# A nanobody interface on a Streptomyces OmpR/PhoB-type domain-containing protein

A phenylalanine near the C-terminus marks this site on the target, an OmpR/PhoB-type domain-containing protein from Streptomyces. The surrounding surface is built mainly from helices, with a loop just beyond the phenylalanine. The binder is a 115-residue nanobody.

Target sequence: MLGRVEWTVDGHPRTIGRRRERLLLGLLLLEMGRPLPMDRLIDLLSDEDERPRSRADLYVNVCRLRASLRRGGADGSVRLVRSGSTYTLTGDPQLVDLHRFTQLVDRAQRGTEPQEVSRLASSALAEWRGAVLEDVASERTRRGVATAFDELLISAQLLRVAAEFKLRNYSSLAAELARLTAEHPEHEMLLAFRAATLYECGRRADALRVLSSARARMAARLGLDLSRGLQDLRGAILRDDPVDHHIFRCGALGAA

Starting nanobody sequence: EVQLVESGGGLVQAGESLRLSCAASGSTFFIYWMGWYRQPPGKQREGVAAIFGNVLIDYAESVKGRFAISKANAKNTVYLQMNSLRPEDTAVYYCKVMKFSYSYWGQGTQVTVSS

Modelled complex:
């Protein structure tokens, strides 16, 4: 589901059904083991098609999906069950990359040992091969059903970063944070980790440049100065003070 | 969407201990940042302690070595153990959590330390 909706047989990926059946399968897999209302499925398909869809349209798509799962040999691994006005896709969540990702992130955030947290977060990130439903859904549909998972990706990256920072693995972490801040140039916590990591590497001038560039971007795009947390971090770097406790102040998104 | 309930505040004498609790309910899926703030009488709210996941913990300098933050993920609860309390620790204590891009505050619990 992360990137492509496909089935793996003997290490070889295979596509189950047409794009429409894969989209329906993907929507059901998002809520695996939980009832998904028919009206929600109809709304999502209507939004994807940019036209109204009916219950009859859904029944045809479900029928085709069941046939495609049977032909693909997947009907022994997952089952599509109707209960009243709901459909439930049942099966082992560990067969689904998205659910493996989610469970690994949950385990990482519960972990207390930095080495274990880093390992679990890295394993979660290895499951992420692309955006949720990327090959079958429009960006508009994806935003309707997958925004929480895009935010969970950033959370997994932050957990790995925090664990590696605790382990004092600053040299390798600096390269990763350069990529992450390029992808998320206004993400305050990532900026704080990048500046703090560069400082801990003995790259004080580079740390200050990161914060100056962020200030310029925020002024140009948003009309804002750096947050109080980032200003305090900059001050600590200028004074050659310890920086690790300033990172937690940068976690207050939306604080007044 | 997320409701926070603080408890454990009260009146104590200097040198005693208190344990604050903050239980999160509602949409509690994946809360990764939790913290305690306090507002002393007539002063601005200030950060006390924060925990990110379970691996990055930080404290204000004024409470280092006396206070301990922890969390019980199964209960979506964060704790603040406050030892060796001083009269200057008197404040309303607030819990804060972050879920994705959103932050949520508790209503506050009063801690009063008499000399």
């Amino acid at each position: 589901m992360l990137g492509r909706v496909e089935w793996t047989v003997d290490g070889h990926p295979r596509t189950i059904g047409r794009r429409r059946e894969r989209l329906l399968l993907g929507l059901l897999l998002l809520e695996m083991g939980r009832p998904l209302p028919m009206d929600r499925l109809i709304d999502l398909l209507s939004d994807e098609d940019e036209r109204p869809r009916s219950r009859a349209d859904l029944y045809v798509n479900v029928c085709r999906l069941r046939a495609s799962l049977r032909r693909g040999g997947a009907d022994g691994s997952v089952r599509l069950v109707r209960s009243g006005s709901t459909y439930t896709l049942t099966g082992d969540p560990q067969l689904v990359d998205l659910h493996r990702f989610t469970q690994l992130v949950d385990r990482a955030q519960r972990g207390t040992e930095p080495q274990e947290v880093s390992r679990l977060a890295s394993s979660a990130l290895a499951e992420w091969r692309g955006a949720v439903l990327e090959d079958v859904a429009s960006e508009r549909t994806r935003r309707g059903v997958a925004t929480a998972f895009d935010e969970l990706l950033i959370s997994a990256q932050l957990l790995r970063v925090a664990a590696e920072f605790k382990l004092r693995n600053y040299s390798s972490l600096a390269a990763e944070l350069a990529r992450l801040t390029a992808e998320h140039p206004e993400h305050e916590m990532l900026l704080a980790f990048r500046a703090a990591t560069l400082y801990e590497c003995g790259r004080r001038a580079d740390a200050l440049r990161v914060l100056s560039s962020a200030r310029a971007r925020m002024a140009a795009r948003l009309g804002l100065d750096l947050s109080r947390g980032l200003q305090d971090l900059r001050g600590a770097i200028l004074r050659d003070d310890p920086v690790d406790h300033h990172i937690f102040r940068c976690g207050a998104l939306g604080a007044a | 969407e997320v409701q926070l309930v603080e408890s454990g505040g009260g009146l104590v004498q200097a040198g005693e201990s208190l344990r604050l609790s903050c239980a999160a309910s509602g949409s509690t899926f994946f809360i990764y940042w939790m913290g305690w703030y306090r507002q002393p009488p007539g002063k601005q709210r200030e950060g006390v302690a924060a925990i990110f996941g379970n691996v990055l913990i930080d404290y204000a300098e004024s409470v280092k070595g006396r206070f301990a933050i922890s969390k019980a993920n199964a209960k979506n609860t964060v704790y603040l153990q406050m030892n060796s309390l001083r009269p200057e620790d008197t404040a309303v204590y607030y819990c804060k959590v972050m879920k994705f891009s959103y932050s949520y505050w508790g209503q506050g619990t009063q801690v009063t330390v008499s000399s």

All structures and outcomes here are computed rather than measured. Numbering runs sequentially along each chain and follows no antibody scheme. Each variant changes the binder and is made from, and compared with, the best design so far.

## CDR3 near target E151

Our model estimates that S101→A diminishes binding. In CDR3, the original serine only grazes target E151 and L253. The alanine variant cannot be placed reliably on the target, so its contacts offer no explanation, although the missing hydroxyl may matter. Serine stays.

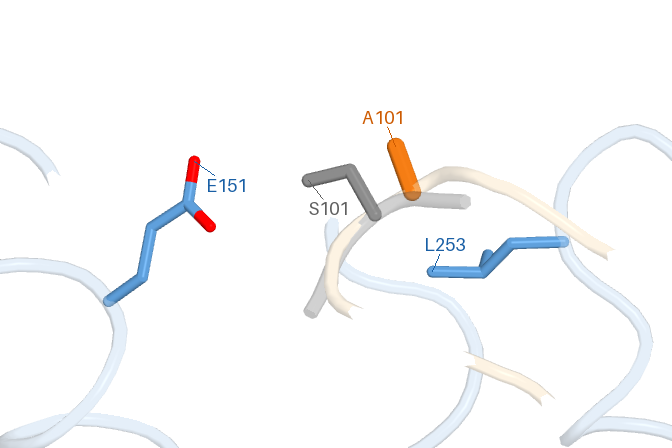
S101→A laid onto the earlier design's pose, with the old side chain in gray, the new one in orange and target E151 and L253 in blue. Dashes in these pictures mark polar contacts in a single prediction; the text goes by what most predictions agree on, which may be fewer bonds.

Against the best design so far, F100→G likely wins on predicted binding. The CDR3 phenylalanine rests against target E151, whereas glycine makes a backbone hydrogen bond to target S155. Binder Y32 also gains packing with target S155 and L159, and binder F52 with target F193. Removing the ring plausibly lets all three CDRs settle against the helices. The change is carried forward.

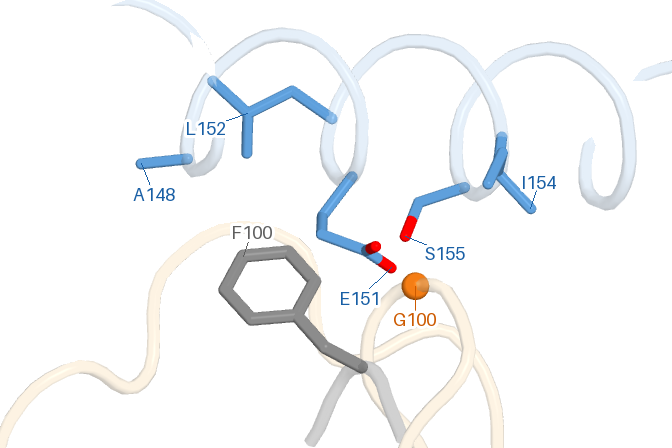
F100→G beside target E151, L152 and S155.

## CDR1 and CDR2 along target T102 to V117

With F29→L, the binder is predicted to bind the target about as before. Both side chains at this CDR1 position lie against target T102 and D106, which suggests that the contact needs no aromatic ring. F29 is kept.

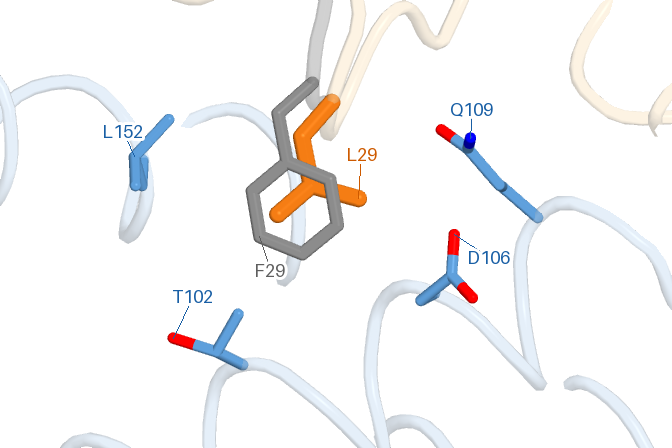
F29→L beside target T102, D106 and Q109.

Modeling suggests that, upon V55→S, the binder roughly retains its affinity. The CDR2 valine touches the nonpolar target residues P114, V117 and A162, while serine meets T112 instead. Binder N54 loses its contact with T112 and its hydrogen bond to the target Q109 backbone, but binder D58 gains a hydrogen bond to target H245. These exchanges may cancel out, and the change is not adopted.

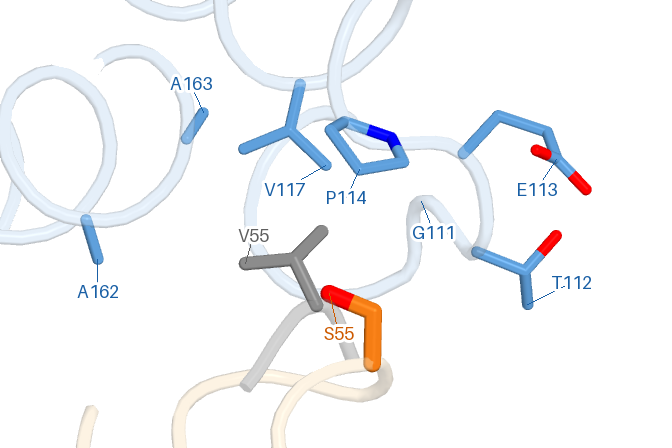
V55→S among target T112, P114, V117 and A162.

## The target's C-terminal loop and S155 helix

The predicted outcome of K96→N + S103→P for engagement of the target is a loss. Both lie in CDR3, where position 96 has little contact with the target before or after. S103 hydrogen-bonds to the backbone of target A252 and pairs its own backbone with L253 and A255, whereas proline merely rests on A255. Lost pairing is a plausible cause, but this variant cannot separate the two changes. Neither is kept.

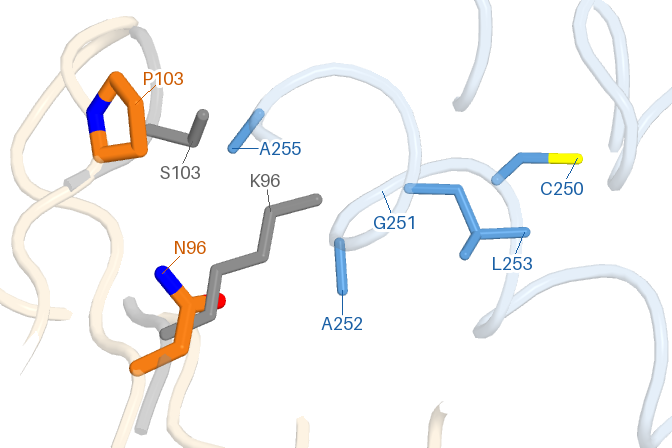
K96→N + S103→P beside target G251, A252, L253 and A255.

Our model estimates that Y32→S weakens binding. The CDR1 tyrosine lies across target S155, L158 and L159, while serine only brushes Q109. The hydrogen bond from binder G100 to S155 and the contact of binder F52 with target F193 also disappear. The ring therefore seems both to cover the leucines and to steady the neighboring loops. Y32 stays.

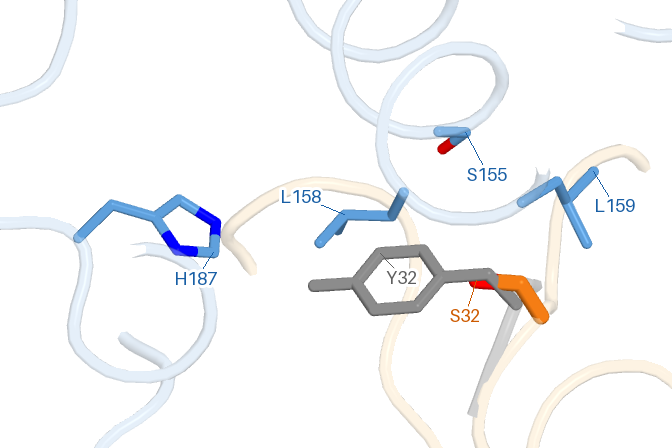
Y32→S facing target S155, L158 and L159.

Against the best design so far, S101→N likely ties on predicted binding. With G100 in place, S101 hydrogen-bonds to target E151 through both side chain and backbone, and pairs with the backbone of target L253. Asparagine bonds to the target E186 backbone instead, while binder W33 and Y37 gain contacts with target A252. These gains may offset the losses, which include the G100 bond to target S155. Serine is retained.

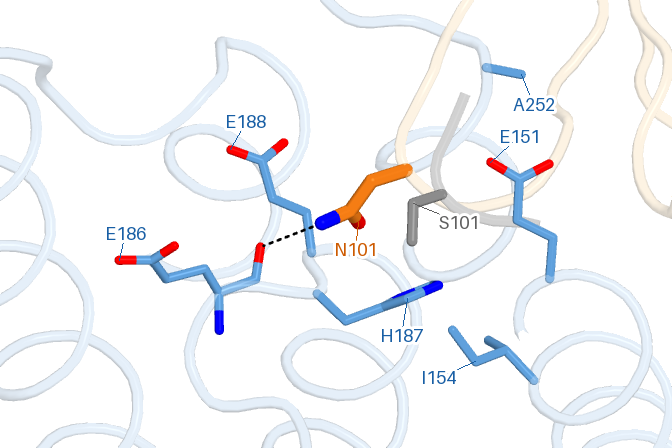
S101→N among target E151, E186, H187 and A252.

With S103→P alone, the binder is expected to bind the target less readily. The hydrogen bonds to target A252, L253 and A255 vanish, proline finds no lasting contact, and the binder shifts position. Proline has neither a hydroxyl nor a backbone NH, which probably makes it a poor partner for this loop. It is thus enough to cause a predicted loss without K96→N, whose own effect remains unknown. S103 stays.

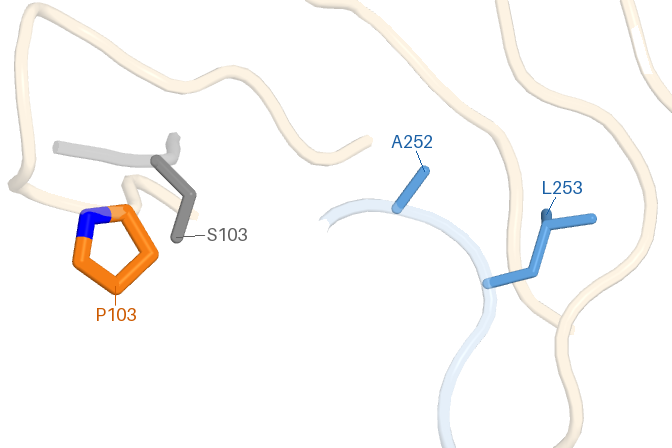
S103→P beside target A252 and L253.

## CDR2 near target I247 and R110

Modeling suggests that, upon I57→P, the binder loses affinity. Isoleucine only skims target I247, and proline holds no stable contact, so direct packing explains little. Proline may instead distort the CDR2 backbone, as nearby binder N54 loses its bond to target Q109. The change is dropped.

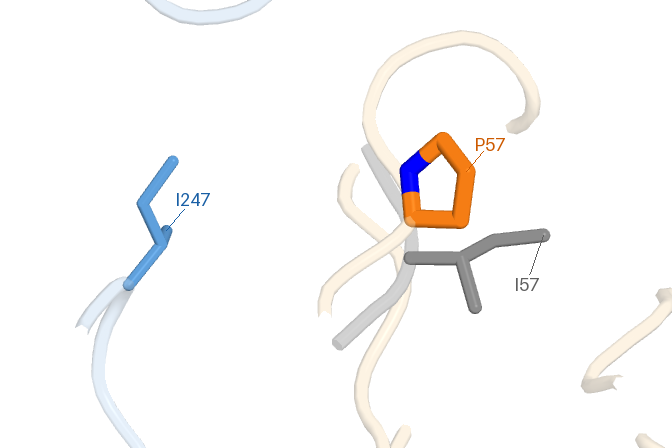
I57→P near target I247.

For engagement of the target, the computed outcome of N54→D is a loss. Asparagine hydrogen-bonds to the backbone of target Q109 and R110 and touches T112, while aspartate keeps only the T112 contact. An amide can donate hydrogen bonds to backbone carbonyls, whereas a carboxylate cannot, and its negative charge is probably unwelcome beside them. N54 stays.

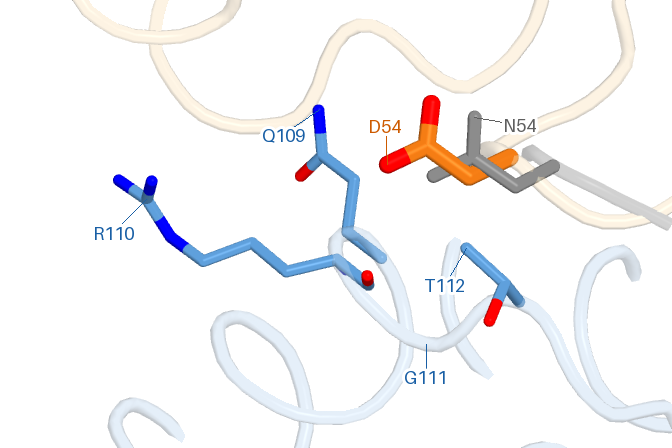
N54→D beside target Q109, R110 and T112.

## The target surface around S155, A162 and F248

By our model's estimate, Y32→Q diminishes binding. Glutamine touches target S155 and hydrogen-bonds to it, but gives up the tyrosine's contacts with L158 and L159. Binder G100 loses its own bond to S155, and binder F52 and M98 lose packing with target F193 and M189, respectively. As with serine, a polar side chain appears unable to replace the ring against the leucines. Y32 is kept.

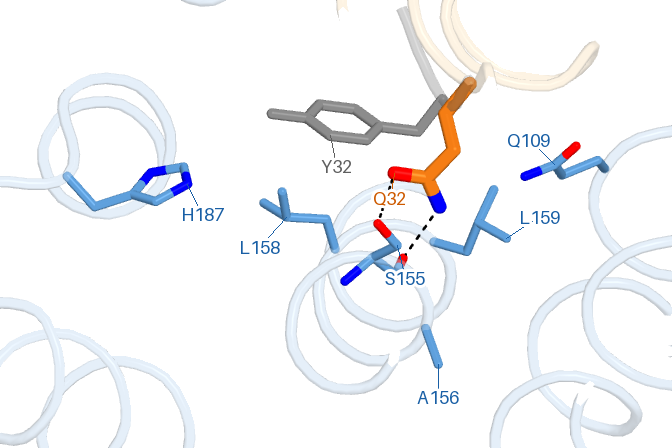
Y32→Q facing target S155, L158 and L159.

Against the best design so far, G100→Y likely loses on predicted binding. Tyrosine leans on target E151 and L152, replacing the backbone bond to S155. Binder Y32 parts from target L159, and binder F52 from target F193, undoing contacts that arrived with glycine. This supports the inference that a ring here prevents close seating elsewhere. Glycine stays.

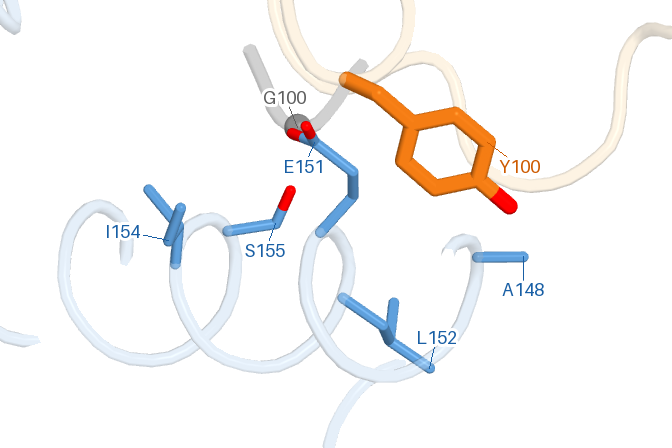
G100→Y beside target E151, L152 and S155.

With W33→Y, the binder is predicted to bind the target more readily. Both rings at this CDR1 position sit against target M189 and F248, but tyrosine also hydrogen-bonds to the F248 backbone. Tryptophan makes such a bond in the starting design but lacks it in the G100 design. Tyrosine seems to suit the present geometry by supplying packing and a hydrogen bond together, and it is carried forward.

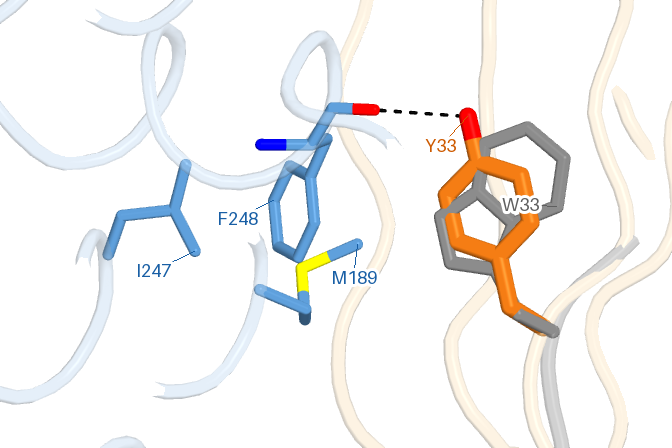
W33→Y beside target M189, I247 and F248.

Modeling suggests that, upon I31→T + G100→L, the binder suffers a large loss of affinity. In CDR1, the backbone bond from I31 to target Q109 gives way to glancing contacts. Leucine at 100 meets target E151 but lacks the backbone bonds that glycine now makes to S155 and H187. The binder shifts, and its Y32 and F52 again lose target L159 and F193. This resembles the other bulky residues at 100, although the share due to each change is unresolved. Neither is kept.

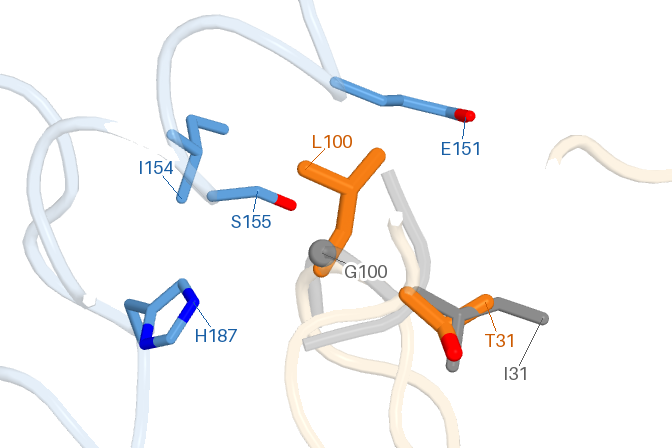
I31→T + G100→L with target E151, I154, S155 and H187, the old binder laid onto the new pose.

The predicted outcome of V55→F + D58→F for engagement of the target is an improvement. In CDR2, F55 keeps target V117 and A162 and exchanges P114 for T112 and A163. F58 keeps target F248 and exchanges H245 for D244. In the framework, Y37 gains a bond to the target R249 backbone and N73 gains packing with target R110, while binder F52, N54 and L56 give up some contact. Broader nonpolar coverage, or removal of a negative charge near D244, may help, but neither change is tested alone. Both are carried forward.

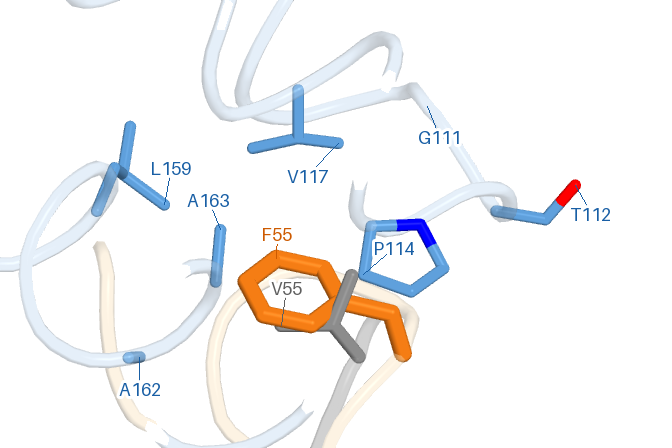
V55→F among target T112, V117, A162 and A163.

## The complete interface

The best design overall carries W33→Y + V55→F + D58→F + F100→G. It is predicted to bind far better than the starting nanobody, and its interface is modeled with confidence.

Final sequence: EVQLVESGGGLVQAGESLRLSCAASGSTFFIYYMGWYRQPPGKQREGVAAIFGNFLIFYAESVKGRFAISKANAKNTVYLQMNSLRPEDTAVYYCKVMKGSYSYWGQGTQVTVSS

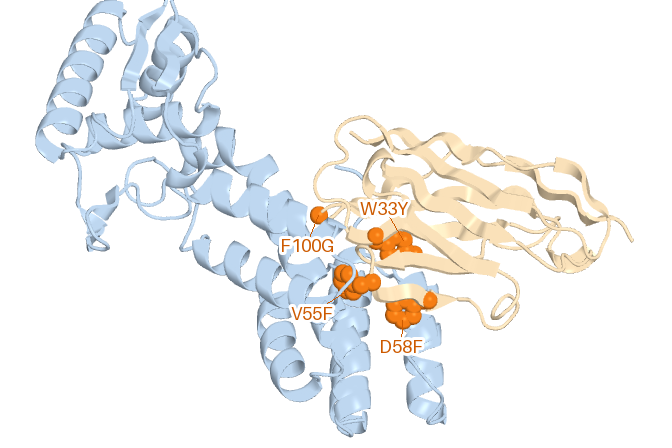
The whole final complex, with the target in pale blue, the binder in pale orange and the side chains that differ from the start as orange spheres.

The predictions favor aromatic side chains over the target's nonpolar helical surfaces. Binder Y32 covers L158 and L159, Y33 combines packing against M189 and F248 with a bond to the F248 backbone, and F52, which is never varied, meets A162, M189 and F193. Phenylalanines at binder positions 55 and 58 are favored as a pair.

In CDR3, the predictions favor small residues that allow backbone hydrogen bonds: glycine at 100, facing target S155 and H187, and serine rather than proline at 103. Binder position 101 accepts polar serine or asparagine, 29 accepts phenylalanine or leucine, and 54 prefers a neutral amide to an acid. The substitutions they disfavor are bulky residues at 100, serine or glutamine at 32, proline at 57 or 103 and, at least in the starting design, alanine at 101.